# Tuning a nanobody against YoeB

The target is the putative mRNA interferase YoeB: MTYRICILDNAQDDLDWLRKNDRTSYVKCFDLVREIMNDPRSGSGKPERLRYFEKEVYSRRVNQKDRLVYTIYESLQEIDISSFRGHYD

The starting nanobody (VHH) is: EVQLVESGGGVVQPGRSLRLSCAASGFTFQYFQMHWVRQAPGKGLEWIGNIDSDGGTAYNPSLKSLVTISRDDSTNTLYLQMNSLRAEDTAIYYCARSRLYFSSSGPTAEIDSWGKGTLVTVSS

Modelled complex:
């Protein structure tokens, strides 16, 4: 059983930016999404639980500066991806 | 907030042409796949076609020869051109946006936002 992945609006914007401006990272994002769909708590990109959120939120490294941020809804078997770029702010 | 506002509907005689517009706001229009869907009186929804972010189109095979979908990303506007209109084309026409999802079978698009619709009545 795999998770259903929803790409939220900001993450959609991030993907299109990467498609145009950083093709290597764009491809990496799809590799990470595939891993997350099958096992969201381990794998590539150094998955890290963001403990200050009440919801179950993780990040993964896309490249040196960009992070993939996602929320796991275990009872629904769904994951929302909120961003693929930035993480500094 | 996502807003989709259709216009251009009205009463038109059979055999005529009509162009519908959909003004989009509240999202980065150029990145999203857009759809036209219609609903005739007493019937279910009928998908007309879509247009992707790169301008590629796909159509309901039963309507392919009668309709053309286009987009203008500079004005955030989606268009539906309909030709050789028939009485059976009387319907409420809806503009819709789809959102990207991934499942085990790969990426898919599912409609998540709808306009209020515009009524087209084809009558002699």
């Amino acid at each position: 059983m795999t998770y259903r992945i929803c790409i939220l609006d900001n993450a959609q914007d991030d993907l299109d930016w990467l498609r145009k401006n950083d093709r290597t990272s764009y491809v990496k994002c799809f590799d990470l999404v595939r891993e997350i769909m099958n096992d969201p708590r381990s794998g590539s990109g150094k998955p890290e639980r963001l403990r200050y959120f009440e919801k179950e939120v993780y990040s993964r490294r896309v490249n040196q500066k960009d992070r993939l941020v996602y929320t796991i809804y275990e009872s629904l078997q769904e994951i929302d991806i909120s961003s693929f770029r930035g993480h500094y702010d | 907030e996502v807003q989709l506002v259709e216009s251009g509907g009205g009463v038109v005689q059979p055999g005529r042409s009509l162009r519908l517009s959909c003004a989009a706001s509240g999202f980065t229009f150029q990145y999203f796949q857009m759809h036209w869907v219609r609903q005739a009186p007493g019937k279910g929804l009928e998908w007309i076609g879509n247009i992707d972010s790169d301008g590629g189109t796909a159509y309901n095979p039963s309507l392919k020869s009668l309709v053309t979908i286009s987009r203008d990303d500079s004005t955030n506007t989606l268009y539906l051109q309909m030709n050789s209109l028939r009485a059976e084309d009387t319907a409420i026409y809806y503009c819709a946006r789809s959102r990207l999802y991934f499942s085990s079978s790969g990426p898919t698009a599912e409609i998540d936002s709808w306009g209020k619709g515009t009524l087209v009545t084809v009558s002699s």

Residues are numbered sequentially along each chain, not by an antibody scheme. All the structures and binding effects here are computed predictions, and none has been measured.

The site on YoeB includes a strand running from R4 to I7, an acidic helical stretch carrying D9, D13 and D16, and a hydrophobic patch of F30, V33 and M37. In the starting model, the nanobody's CDR3 loop pairs with the strand while CDR1 rests against the acidic stretch. Each mutant is built on the best design so far and compared with it.

1. S103->W and E110->D change two CDR3 residues: S103 grazes YoeB's M37, and E110 forms a salt bridge with its R4. The mutant is predicted to bind more weakly and is dropped. The model cannot place it reliably. Tryptophan may be too bulky, or aspartate too short to reach R4, but the two effects cannot be separated.

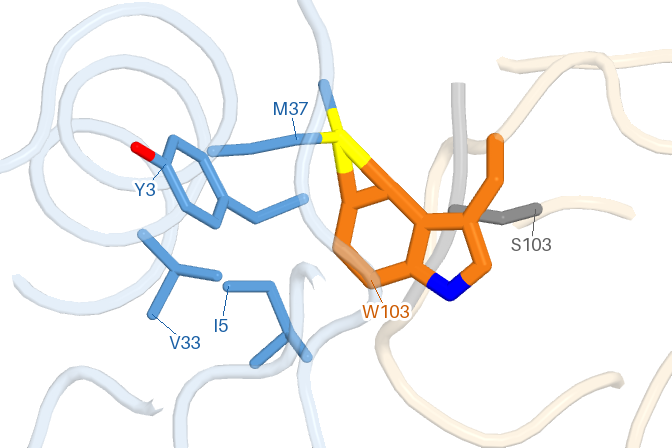
S103->W near target Y3, I5, V33 and M37, with the old side chain in gray, the new one in orange and target residues in blue. The close-ups each come from a single predicted structure, whose polar contacts are dashed; only those that persist from model to model count as bonds in the text.

2. F102->R replaces a CDR3 residue that lies against target I5, I7, F30 and V33 and shares a backbone hydrogen bond with I5. This is expected to reduce affinity. No clear binding geometry emerges, probably because burying a charge among hydrophobic side chains is costly.

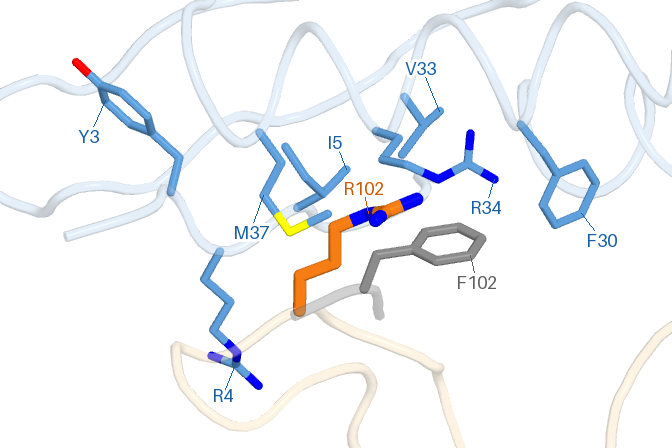
F102->R laid onto the earlier design's pose, near target I5, F30 and V33.

3. L100->M alters the CDR3 residue that meets target I7 through both its side chain and a backbone hydrogen bond. Predicted binding is about the same, so leucine stays. The new contacts are uncertain, but methionine is similar in size and hydrophobicity, which may make it an even trade.

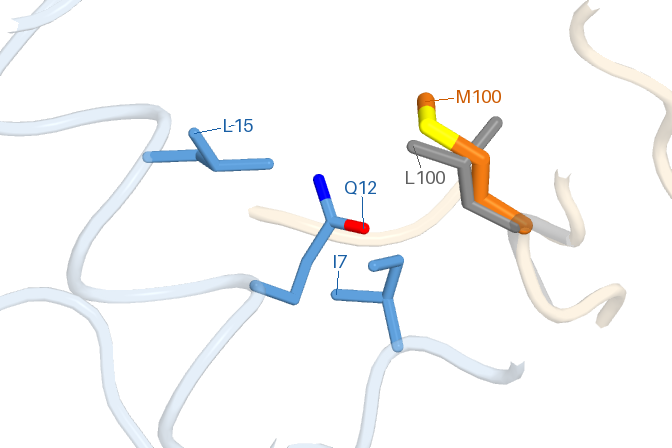
L100->M beside target I7, Q12 and L15.

4. Y31->R acts on CDR1, where tyrosine rests on target D13 and D16 and its backbone hydrogen-bonds to Q12. By the model, the mutant is less likely to bind. Its placement is unresolved. A positive charge might seem to suit two aspartates, but perhaps it cannot replace the ring's broad, flat surface.

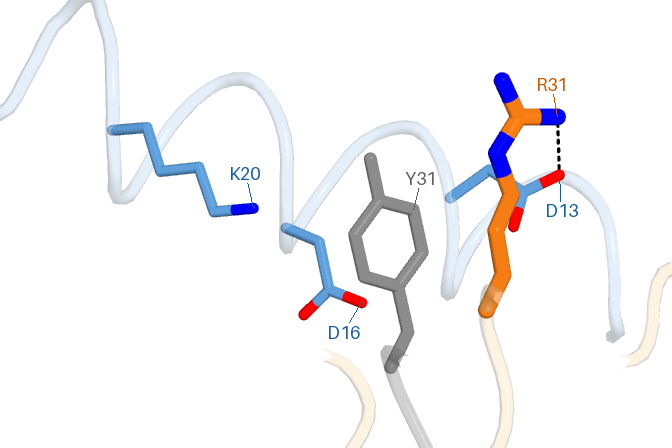
Y31->R beside target D13, D16 and K20.

5. Y31->K puts lysine in place of the same tyrosine, next to target Q12, D13 and D16. The result is expected to be a weaker binder. No dependable contacts can be read, though a second basic residue faring this way suggests that shape matters more here than charge.

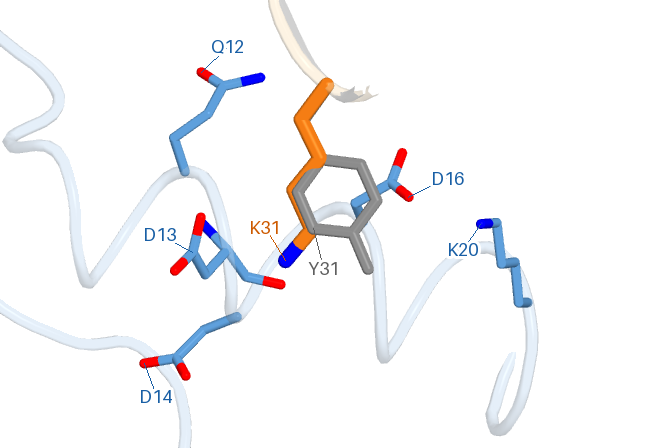
Y31->K overlaid on the earlier pose, with target Q12, D13 and D16.

6. D54->N changes a CDR2 residue that brushes target R19, while Y101->P removes a CDR3 ring lying against target R4 and C6. The modelled interface deteriorates, and no definite pose is found. Proline could distort the strand pairing, and asparagine gives up any attraction to R19, so either may be responsible.

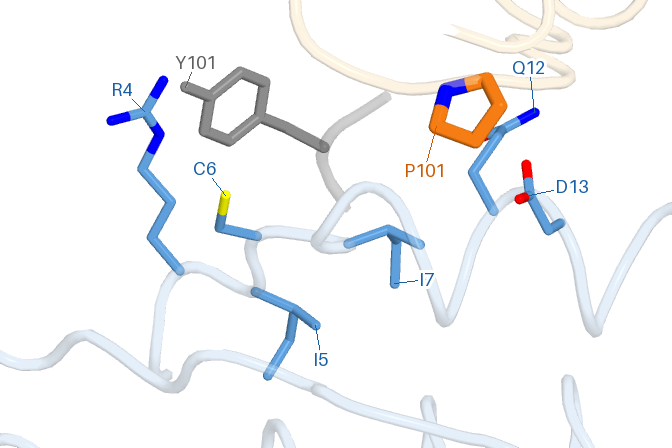
Y101->P set onto the earlier pose, along target R4, I5, C6 and I7.

7. F102->R is paired with S104->G. The phenylalanine sits in YoeB's hydrophobic patch, and the serine lightly touches its T2 and M37. Together they are expected to reduce affinity. The complex is poorly defined. Arginine alone was already unfavorable, so glycine's part is unknown.

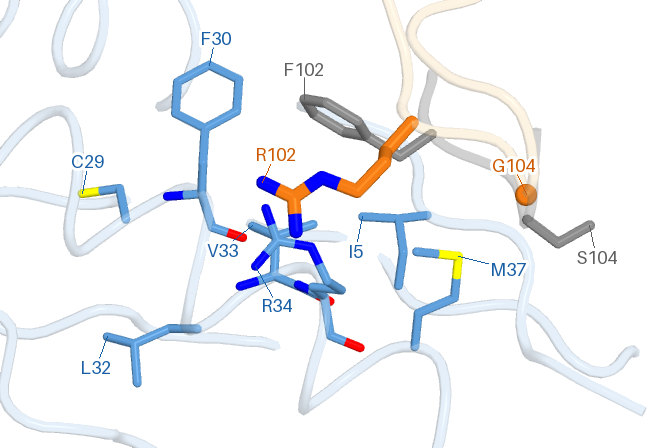
F102->R and S104->G on the earlier pose, near target I5, F30, V33 and M37.

8. L100->Y swaps the leucine against target I7 for an aromatic residue. This mutant is predicted to bind more weakly. There is no trustworthy structure to inspect, but since methionine is tolerated, a large, rigid ring may simply fit less well.

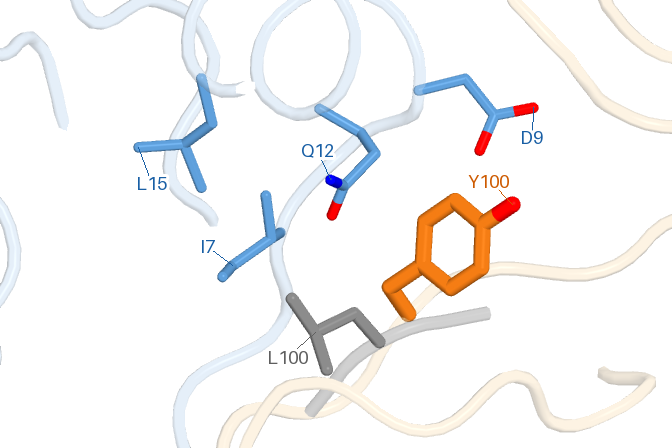
L100->Y among target I7, D9, Q12 and L15.

9. Y31->L trades the ring on target D13 and D16 for a smaller, aliphatic side chain. The model makes binding less likely and leaves the new contacts unsettled. Taken with arginine and lysine, this suggests that tyrosine's flat, partly polar side chain suits the spot.

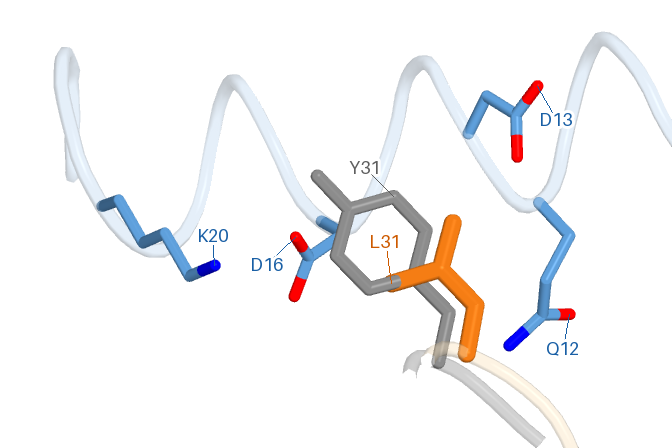
Y31->L near target Q12, D13, D16 and K20.

10. R97->H replaces a CDR3 arginine that forms a salt bridge with target D9. A weaker binder is expected. The model settles on no firm arrangement. Histidine is shorter and mostly uncharged at neutral pH, so it probably cannot keep the bridge.

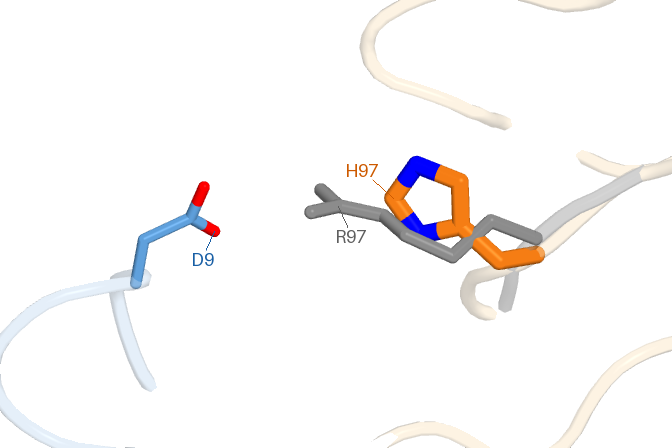
R97->H superimposed on the earlier pose, beside target D9.

11. E110->W changes the nanobody's salt-bridge partner for target R4. The modelled interface deteriorates. Where the tryptophan would sit is unclear. Aromatic rings can stack with arginine, but here that apparently does not make up for the lost negative charge.

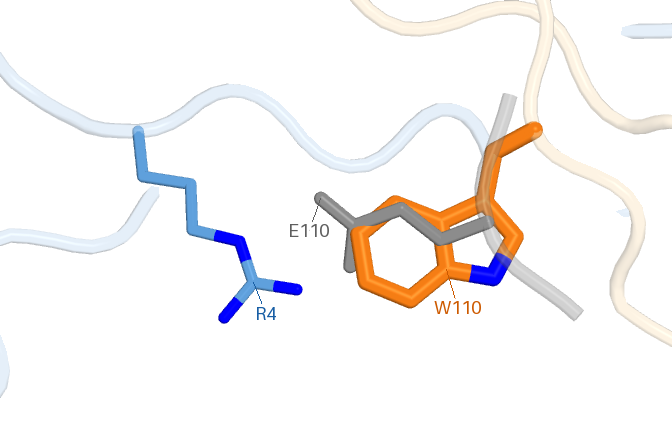
E110->W beside target R4.

12. R99->H and E110->Q come together. R99 bridges to target D9 and hydrogen-bonds to the backbone of I7, while E110 pairs with target R4. The double mutant is predicted to bind more weakly, and its pose is in doubt. Both mutations remove a charge from a salt bridge, a plausible cause, though neither can be singled out.

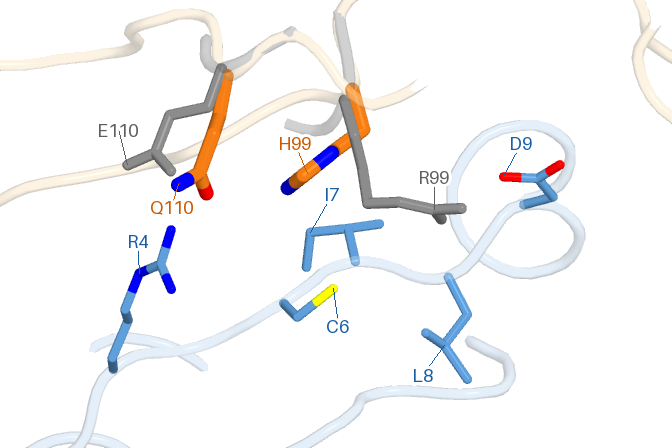
R99->H and E110->Q laid onto the earlier pose, with target R4, I7 and D9.

13. Y101->E puts an acid where tyrosine leans on target R4 and C6. This is expected to reduce affinity, so the starting nanobody remains the best design so far. No reliable contacts emerge. Glutamate could pair with R4 in principle, but the ring's packing is probably worth more.

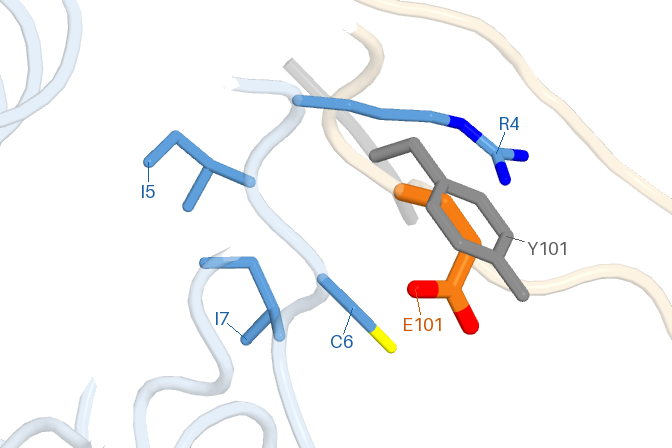
Y101->E on the earlier pose, along target R4, I5, C6 and I7.

14. F102->I exchanges the ring against target I5, I7, F30 and V33 for a branched aliphatic side chain. The mutant is predicted to bind far more tightly and becomes the best design so far. I102 keeps the backbone hydrogen bond to I5 and nestles against I7, F30 and V33, although nanobody Y31 loses its hydrogen bond to target Q12. Isoleucine is compact and favors strand conformations, so it may both fit the patch better and steady the backbone pairing.

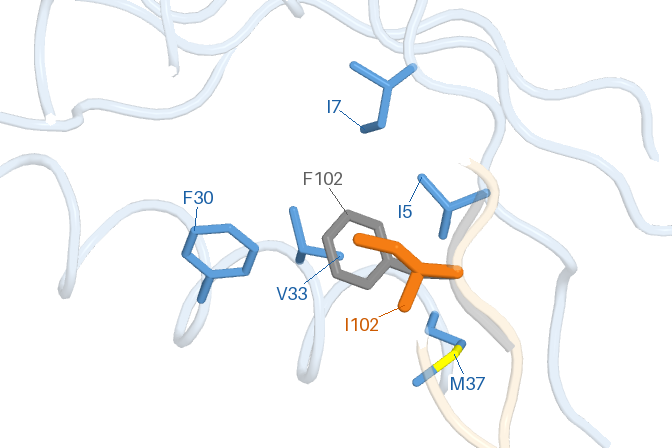
F102->I among target I5, I7, F30, V33 and M37.

15. I102->E replaces that isoleucine, in contact with target I7, F30 and V33, with glutamate. A far weaker binder is expected, and isoleucine is kept. The model no longer finds a convincing complex. As with arginine, the likely problem is a charge in a hydrophobic patch.

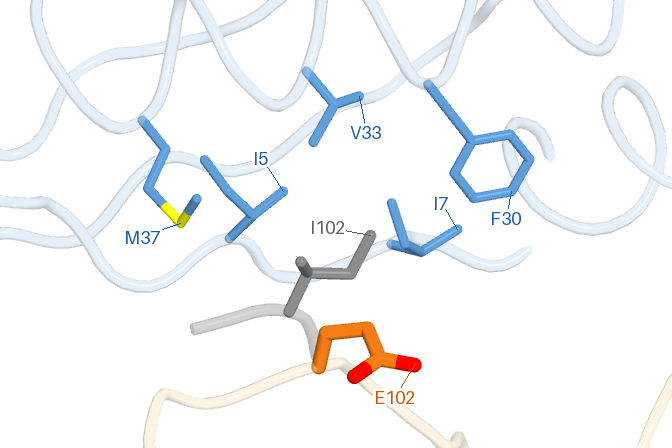
I102->E overlaid on the earlier pose, near target I5, I7, F30 and V33.

16. F32->D changes a CDR1 ring that covers target D9 and Q12. By the model, this mutant is much less likely to bind, and it is set aside. Its contacts cannot be assigned, but aspartate presumably loses the packing and is repelled by D9.

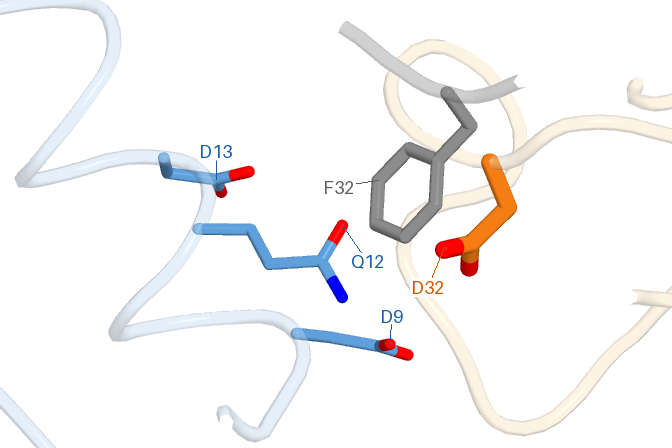
F32->D beside target D9, Q12 and D13.

17. G56->I and S103->D alter a CDR2 glycine with no lasting target contact and the serine at the edge of target M37. The pair is expected to enhance affinity, and both are carried forward. I56 still makes no consistent contact, while D103 just reaches target R4 and M37. Attraction to R4 could help, as could a change in CDR2's shape, but neither mutation is tested alone.

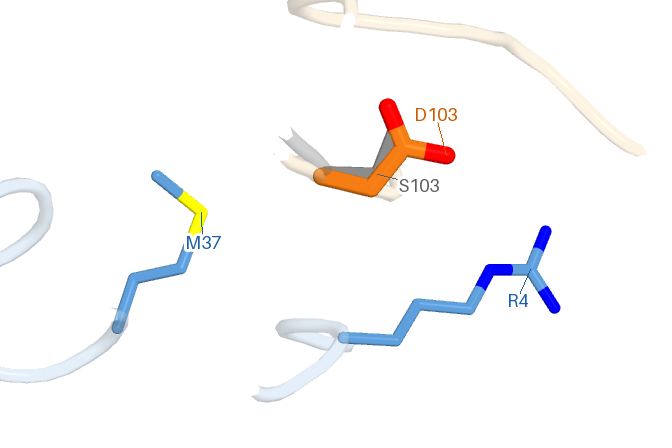
S103->D near target R4 and M37.

18. S98->A changes a CDR3 residue that lies between R97 and R99 and has no stable contact with YoeB. The mutant is predicted to bind more tightly and is kept. Alanine does not engage the target either, so contacts do not explain the gain. An effect on loop shape is possible.

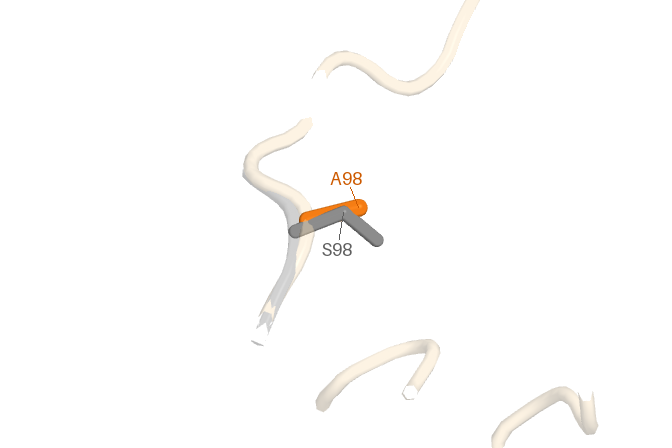
S98->A, with no target residue close enough to be drawn.

The best design overall carries G56->I, S98->A, F102->I and S103->D. Its interface is modelled with confidence, and it is predicted to bind far more tightly than the start.

Its sequence is: EVQLVESGGGVVQPGRSLRLSCAASGFTFQYFQMHWVRQAPGKGLEWIGNIDSDGITAYNPSLKSLVTISRDDSTNTLYLQMNSLRAEDTAIYYCARARLYIDSSGPTAEIDSWGKGTLVTVSS

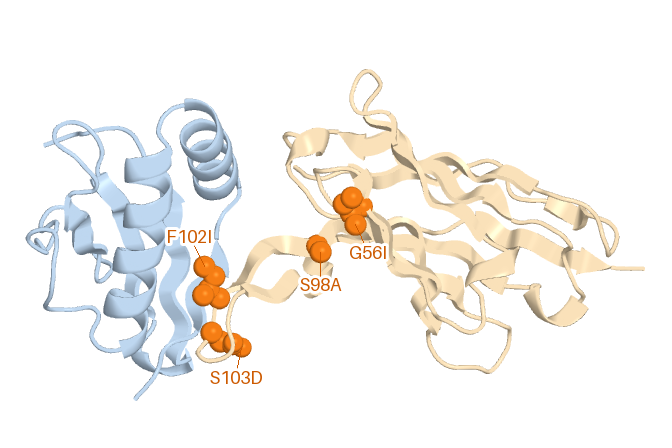
The whole final complex, with YoeB in pale blue, the nanobody in pale orange and the side chains that differ from the start as orange spheres.

So what does YoeB want from a binder? The predictions favor a CDR3 that pairs with the target's strand, with backbone hydrogen bonds from nanobody L100 to target I7 and from I102 to target I5. Position 102 does best with a compact, branched hydrophobic side chain against target F30 and V33. Position 100 accepts leucine or methionine, and position 101 favors tyrosine over target R4 and C6.

Around that core, the predictions favor matched charges: nanobody R97 and R99 facing target D9, and E110 facing target R4. In CDR1, T28 hydrogen-bonds to target D13, and the aromatic rings of Y31 and F32 lie on the acidic helix. Away from the main contacts, the model prefers alanine at 98 and the combination of I56 and D103.

The changes to avoid, by these predictions, are a charge of either sign at 102, a bulky ring at 100, loss of the rings at 31, 32 or 101, and removal of the salt bridges. An opposite charge nearby on the target is not reason enough to give up a well-packed aromatic residue.